# Fitting a minibinder to a Vibrio acyltransferase

On one face of this Vibrio acyltransferase, largely hydrophobic strands lie between a set of loops and a helix. A 70-residue minibinder covers that surface with three helices. Nothing here is measured in the lab: structures and binding effects alike are computed predictions.

Target sequence: MKNVSFGSEPHLIEIRDEVTISFNVSFITHDGATWVFRDLYPNVTKFSPILVKKRAFIGANSTILPGVSIGERSIVAAGSVVTRDIPDQEVWGGVPARKIMTFENYLDKLGLEAYE

Starting binder: SKMEFLAFLISIAAMFDDEDLSDEEFEEVANEYFDEGMENYGYDDSEEAREKFEEIKERIMEERRERRQQ

In silico complex, binder last:
């Protein structure tokens, strides 16, 4: 894996079986911006786990924010910032990532057949 | 696996669902992501794999042209 970052709390990141993570992917388990307020709000920094379910694919140059789950067989388009949970079998993309369509419908769009 | 390779191709294609790149910019970016991925994941860099990628690029370009005409 080239340039995959699990940050300082890797134990908060669960990657299930057969997940593929592309290059330059970052998992963020806390918001560093809240650190600047720690003297006024000592508990303001929150840590939230990330779960990537079975057979998900995370595209290159994507960032996964704290507390996100990525559903089974779902695809994160390259260059995405994932701020919300992604349901099973969906293709999401963008900054912030939004649903594009289901995995099955995307295969049909591209004229691909899901043999295997 | 073949499903993993298809997911890789979809991850590239989906980058362009909401983009205003020129056709030249689209081709350059798509090729860069494909080449980097093939090198980094050890997918079989066969003529069949590249042919599949070219088919996907052509489908995306056709969809982009149709959107511009609407």
């Amino acid at each position: 894996m080239k340039n995959v970052s699990f940050g300082s709390e890797p134990h908060l990141i669960e990657i299930r079986d057969e997940v593929t993570i592309s290059f330059n992917v970052s998992f963020i388990t806390h918001d560093g911006a809240t650190w600047v307020f720690r003297d006024l709000y000592p508990n303001v920094t929150k840590f939230s786990p990330i779960l990537v379910k079975k057979r998900a694919f995370i595209g290159a140059n994507s960032t996964i924010l704290p507390g996100v789950s990525i559903g089974e067989r779902s695809i994160v388009a390259a260059g995405s910032v994932v701020t919300r949970d992604i349901p099973d079998q969906e293709v999401w993309g963008g900054v912030p990532a939004r649903k594009i369509m289901t995995f099955e419908n995307y295969l049909d769009k591209l004229g691909l057949e899901a043999y295997e | 696996s073949k499903m993993e390779f298809l997911a890789f191709l979809i991850s590239i294609a989906a980058m362009f669902d909401d983009e205003d790149l020129s056709d030249e910019e689209f081709e350059e970016v798509a090729n860069e992501y494909f080449d980097e991925g093939m090198e980094n994941y050890g997918y079989d860099d066969s003529e069949e794999a590249r042919e599949k990628f070219e088919e996907i690029k052509e489908r995306i370009m056709e969809e982009r042209r149709e959107r511009r005409q609407q």

Each step mutates the current lead, the best design so far. Mutated residues belong to the binder, and their contact partners to the target.

## The first helix and its surroundings

Step 1. What happens on changing leucine 6, aspartate 17 and asparagine 40 to glutamate, and phenylalanine 16 to glycine? Leu6 touches Leu112, Asn40 meets Lys2, and Asp17 engages Ile100, Tyr106 and Lys109. Phe16 has no steady partner.

Result: A predicted loss, with no reliable binding geometry. Glycine may loosen the helix, among other possible causes.

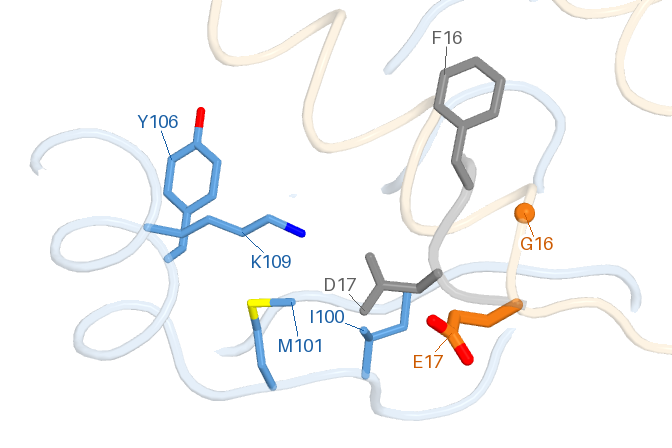
Aspartate 17 to glutamate and phenylalanine 16 to glycine near Tyr106 and Lys109, with old side chains gray, new ones orange and target residues blue. These views use one predicted model apiece and draw its polar contacts as dashes; a bond that most other predictions lack is treated as absent in the text.

Step 2. What about alanine 14 to proline? Ala14 touches Ala77 and Tyr106, hydrogen-bonding to the latter through its backbone.

Result: Predicted affinity falls sharply, and the binder's placement becomes uncertain. Proline probably distorts the helix.

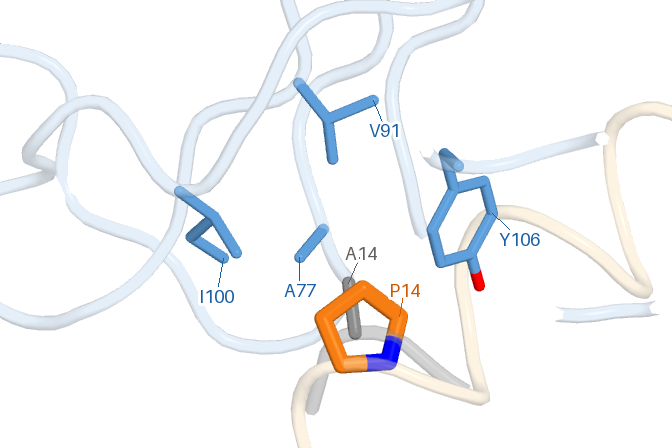
Alanine 14 to proline beside Ala77 and Tyr106.

Step 3. How do alanine 7 to leucine and tyrosine 33 to alanine fare? Ala7 faces Phe57 and Ile75; Tyr33 covers Ala60 and Ala78 and hydrogen-bonds to Asn61.

Result: The pair ranks lower, without a clear docking position. Losing the tyrosine's contacts is a plausible cause.

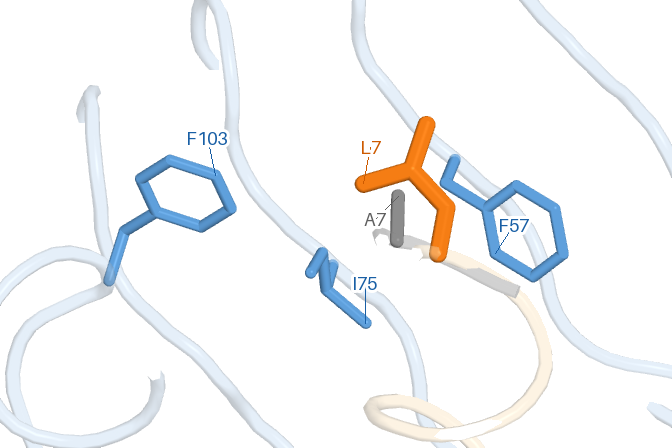
Alanine 7 to leucine among Phe57, Ile75 and Phe103.

Step 4. What follows from glutamate 4 to glutamine and phenylalanine 8 to valine? Glu4 hydrogen-bonds to Thr20, and Phe8 rests against Phe57.

Result: A large predicted loss, leaving the complex poorly defined. Valine may be too short to replace the aromatic contact.

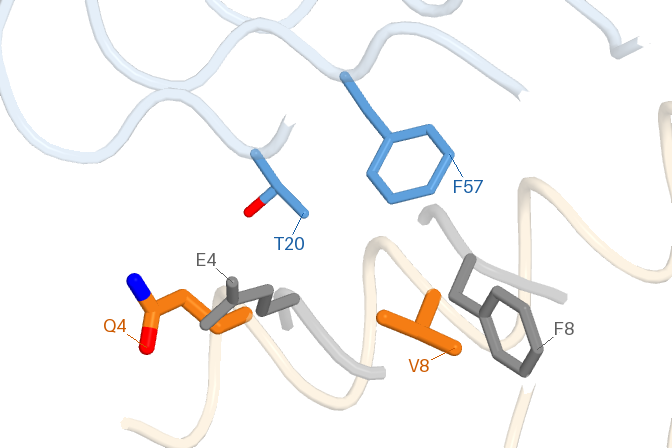
Glutamate 4 to glutamine and phenylalanine 8 to valine near Thr20 and Phe57.

Step 5. What if we combine lysine 2 to arginine, leucine 6 to methionine, aspartate 17 to arginine and tyrosine 43 to histidine? Leu6 touches Leu112 and Asp17 salt-bridges Lys109; the others make little contact.

Result: The set is predicted to be very damaging, and no dependable pose emerges. Arg17 might repel Lys109.

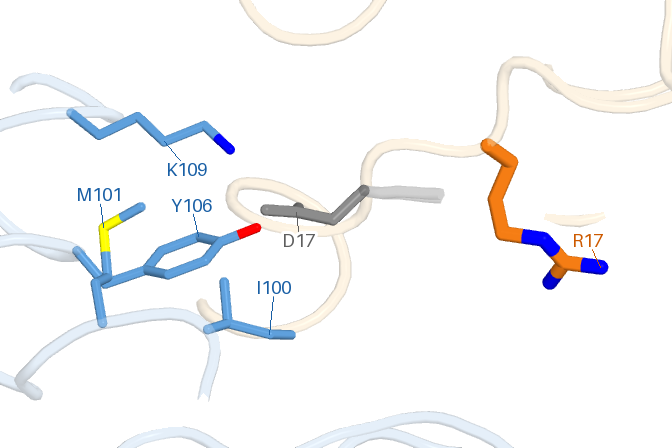
Aspartate 17 to arginine near Tyr106 and Lys109, overlaid on the earlier pose.

## The target's loops and the interface edges

Step 6. What does glycine 37 to arginine do? Gly37, in the second helix, only grazes Phe23.

Result: It ranks far lower and cannot be placed reliably. There is probably too little room for arginine.

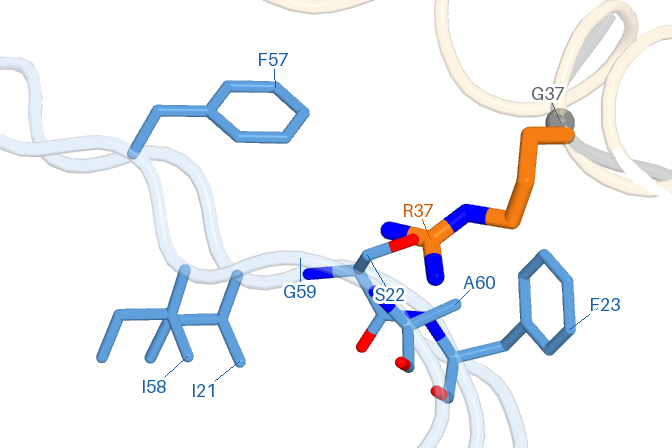
Glycine 37 to arginine near Phe23 and Phe57, overlaid on the earlier pose.

Step 7. How about tyrosine 41 to phenylalanine with glutamate 63 to glutamine? Tyr41 hydrogen-bonds to Ile21, Ser22 and Phe23, while Glu63 salt-bridges Lys109.

Result: A predicted gain, and this becomes the current lead. Phe41 nestles against Thr20, Ile21, Ser22 and Phe57, and Gln63 bonds to the Lys109 backbone. Burying the tyrosine hydroxyl may have cost more than its hydrogen bonds repaid.

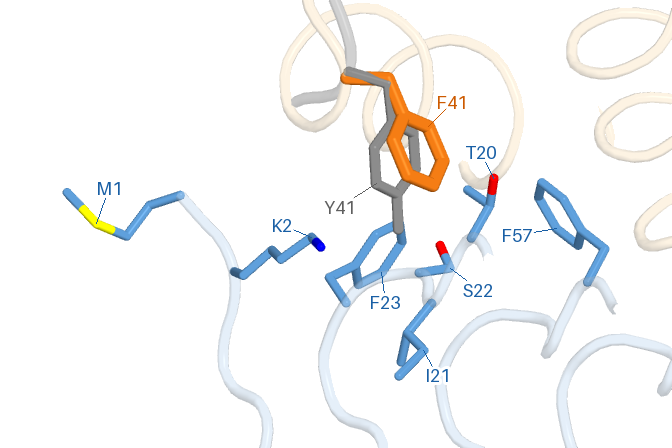
Tyrosine 41 to phenylalanine beside Thr20, Ile21, Ser22 and Phe57.

Step 8. What comes of lysine 2 to glutamate and methionine 3 to phenylalanine? Both touch Tyr115, and Met3 also meets Phe103 and Ala114.

Result: Predicted affinity falls steeply. Phe3 keeps Phe103 and reaches Arg55 and Arg73, but both positions release Tyr115, perhaps loosening the hold on the target's tail.

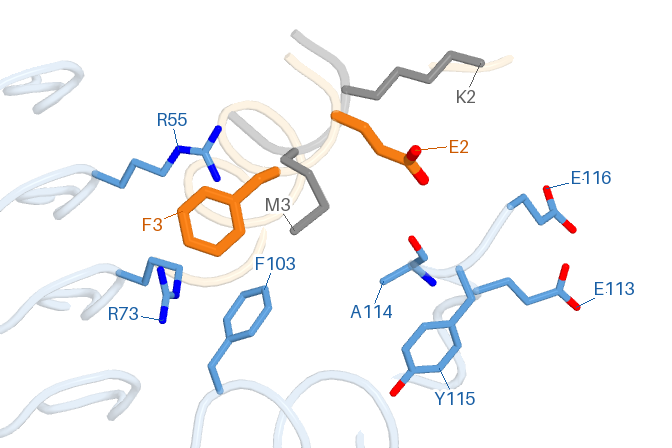
Lysine 2 to glutamate and methionine 3 to phenylalanine near Arg73, Phe103 and Tyr115.

Step 9. What about aspartate 17 to leucine, glutamate 36 to arginine, asparagine 40 to glutamine and arginine 59 to glutamate? Asp17 bonds to Tyr106 and Lys109, Glu36 and Asn40 touch Phe23, and Arg59 meets Leu110.

Result: The combination ranks far lower, with no settled pose. Three charge changes make the cause hard to assign.

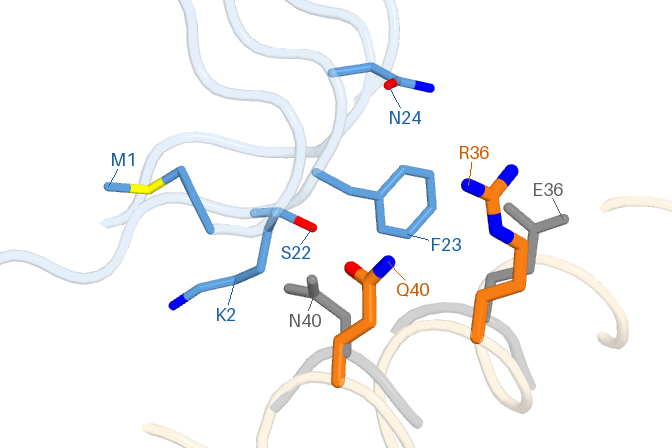
Asparagine 40 to glutamine and glutamate 36 to arginine near the target's Lys2 and Phe23.

Step 10. How do glutamate 19 to proline and glutamine 63 to glutamate fare? Glu19, in a loop, lacks a steady partner; Gln63 bonds to the Lys109 backbone.

Result: They are predicted to diminish binding greatly. Position 63 regains its salt bridge, but the binder's Asp17 loses its Tyr106 hydrogen bond and its Tyr33 loses packing. Proline may reshape the loop.

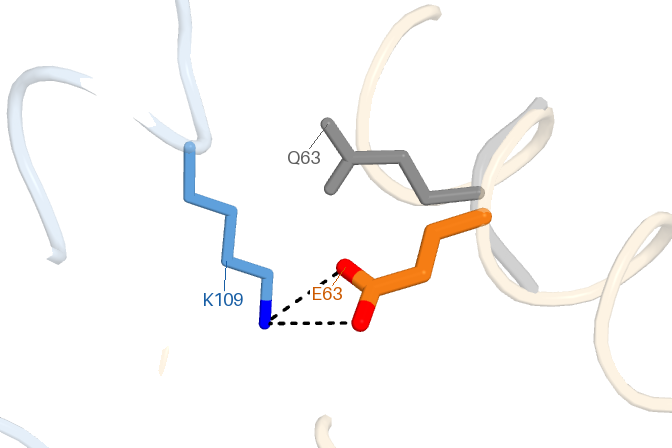
Glutamine 63 to glutamate beside Lys109.

Step 11. What follows from lysine 2 to methionine and tyrosine 43 to phenylalanine? Lys2 lies against Tyr115, and Tyr43 brushes Phe57.

Result: A predicted loss. Neither replacement keeps a steady contact, and the binder's Asn40 lets go of the target's Lys2 and Phe23, which may contribute.

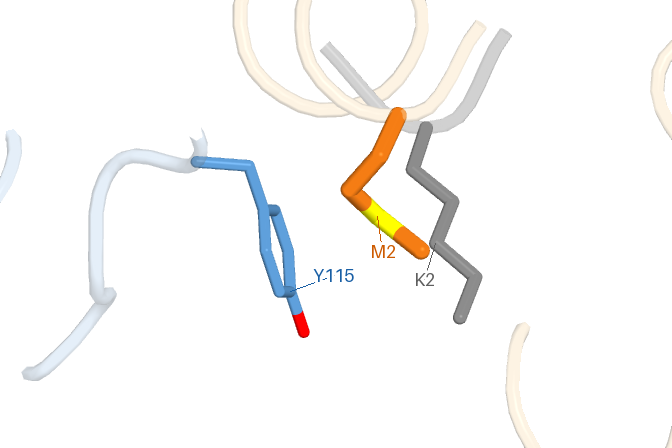
Lysine 2 to methionine near Tyr115.

## The central strands and the neighboring loop

Step 12. What if we combine leucine 6 to asparagine, alanine 7 to methionine, valine 29 to isoleucine and asparagine 40 to glutamine? Leu6 touches Leu112 and Tyr115, Ala7 faces Phe57 and Ile75, and Asn40 meets Lys2 and Phe23. Val29 has no steady partner.

Result: The set is predicted to be advantageous, and all four carry forward. Asn6 bonds to the Glu113 backbone, Met7 adds Arg73 and Phe103, and Gln40 hydrogen-bonds to Ser22 and the Ile21 and Phe23 backbones. Ile29 stays off the interface. Longer reach at 7 and 40 may help, though neither is tested alone.

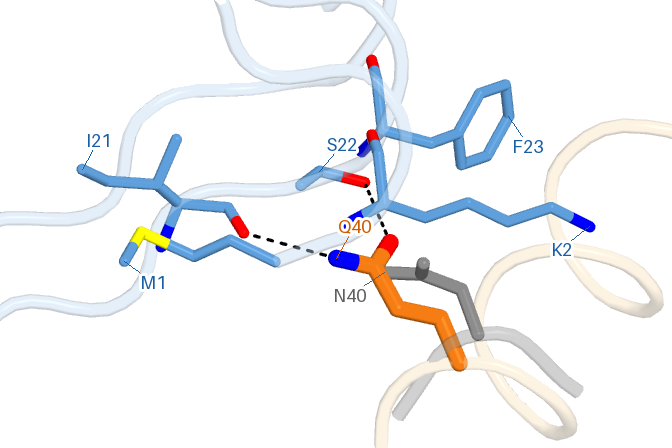
Asparagine 40 to glutamine beside Ile21, Ser22 and Phe23.

Step 13. What do methionine 7 to tyrosine and serine 11 to phenylalanine do? Both touch Phe57, and Ser11 shares a backbone hydrogen bond with Ala78.

Result: Predicted affinity drops heavily, and the docking is uncertain. Two rigid rings probably overcrowd this patch.

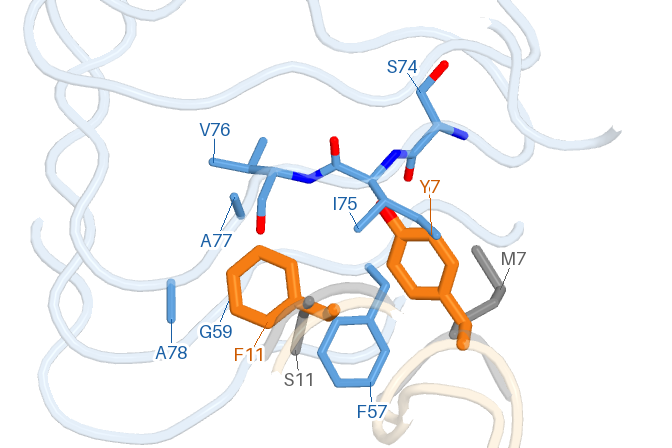
Methionine 7 to tyrosine and serine 11 to phenylalanine near Phe57, Ile75 and Ala78, overlaid on the earlier pose.

Step 14. How about asparagine 6 to phenylalanine, tyrosine 33 to phenylalanine, glutamine 40 to lysine and arginine 59 to tyrosine? The originals hydrogen-bond to Glu113, Asn61, the Ser22 loop and Leu110, respectively.

Result: A large predicted loss, without a trustworthy pose. Disturbing so many polar contacts together could explain it.

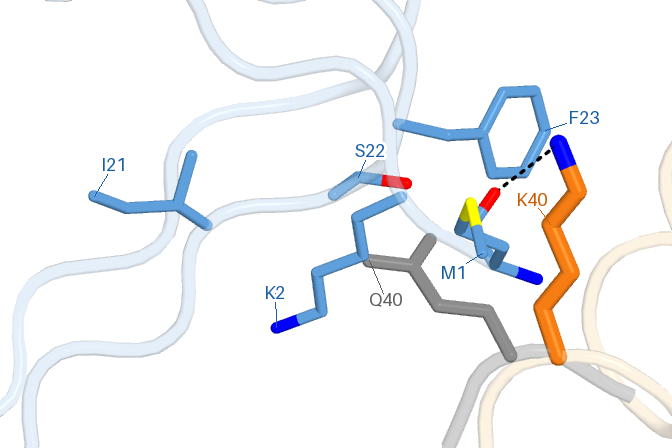
Glutamine 40 to lysine near Ile21, Ser22 and Phe23.

Step 15. What comes of asparagine 6 to leucine, methionine 15 to glutamate, glutamine 40 to alanine and glutamine 63 to lysine? Their respective partners include Glu113, Ala78, the Ser22 loop and Lys109.

Result: This ranks far lower, with its placement unresolved. Alanine cannot make glutamine's side-chain bonds, and Lys63 may repel Lys109.

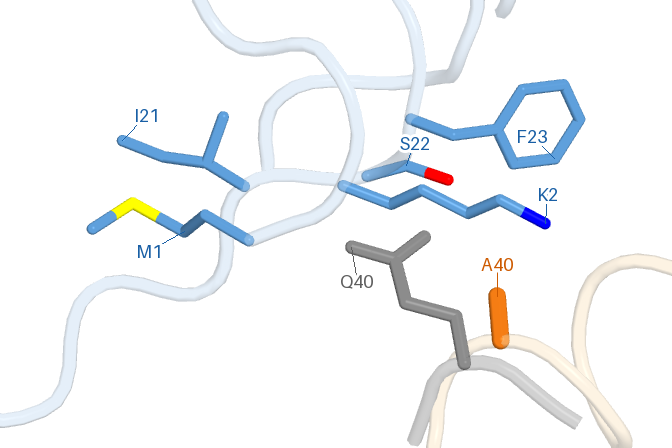
Glutamine 40 to alanine near Ser22 and Phe23, overlaid on the earlier pose.

Step 16. What does phenylalanine 41 to tyrosine do alone? Phe41 contacts Thr20, Ile21, Ser22 and Phe57.

Result: The reversal is predicted to be damaging. Tyr41 bonds to Ile21 and Ser22 but leaves Phe57, while the binder's Gln40 loses its Ile21 bond. Nonpolar packing seems more valuable here than the hydroxyl.

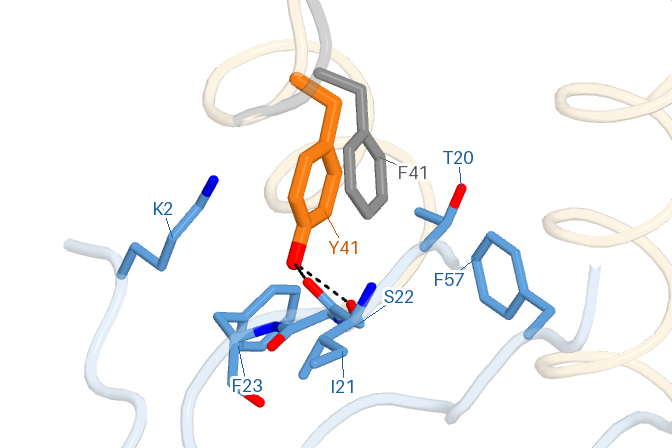
Phenylalanine 41 to tyrosine among Ile21, Ser22 and Phe57.

## The end of the target's helix

Step 17. What about arginine 59 to methionine? Arg59 leans on Leu110 and hydrogen-bonds to its backbone.

Result: The mutation is predicted to boost binding and is kept. Met59 still touches Leu110. The binder's Gln63 switches its bond to the Lys109 side chain, while Asp17 loses its salt bridge there. A neutral, greasy residue may better suit a spot beside leucine and positively charged lysine.

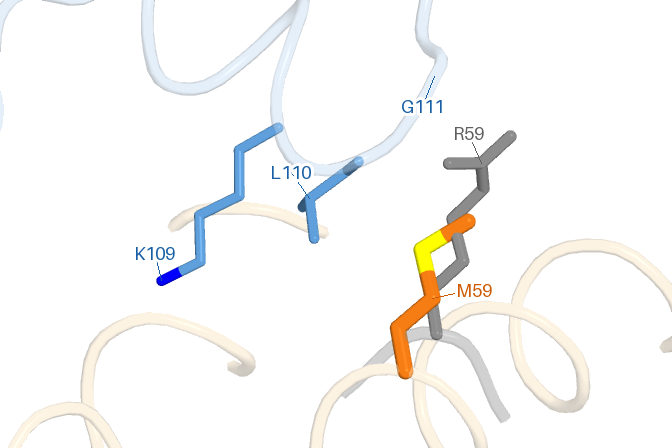
Arginine 59 to methionine beside Lys109 and Leu110.

## What this target wants

This last design is the best overall and ranks far higher than the start. It carries Asn6, Met7, Ile29, Gln40, Phe41, Met59 and Gln63.

Final binder: SKMEFNMFLISIAAMFDDEDLSDEEFEEIANEYFDEGMEQFGYDDSEEAREKFEEIKEMIMEQRRERRQQ

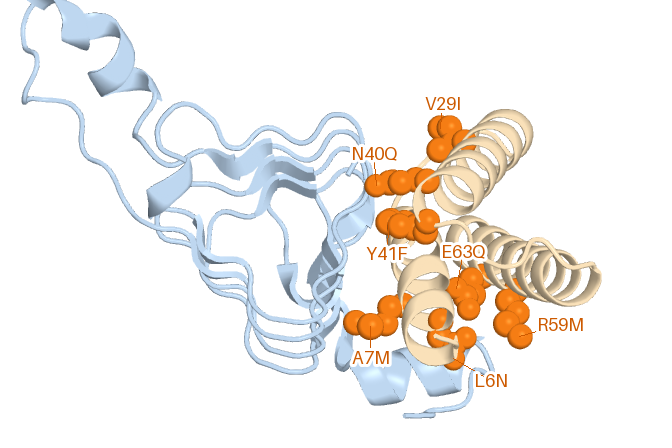
The final complex, with the target pale blue, the binder pale orange and side chains changed from the start as orange spheres.

The predictions favor an unbroken first helix with a hydrophobic face. The binder's Met3, Met7, Phe8 and never-mutated Ile10 together cover the target's Phe57, Ile75, Phe103 and Tyr106, with small residues at 11 and 14 allowing a close approach.

On the second helix, they favor phenylalanine over tyrosine at 41, alongside Gln40 and Tyr33, which hydrogen-bond to the target's Ser22 loop and Asn61. On the third, they favor methionine over arginine at 59, against the target's Leu110.

Proline at 14 and arginine at 37 are each strongly disfavored. Combined mutations add more tentative warnings against paired aromatic rings at 7 and 11, positive charge facing the target's Lys109, and giving up contact with its Tyr115.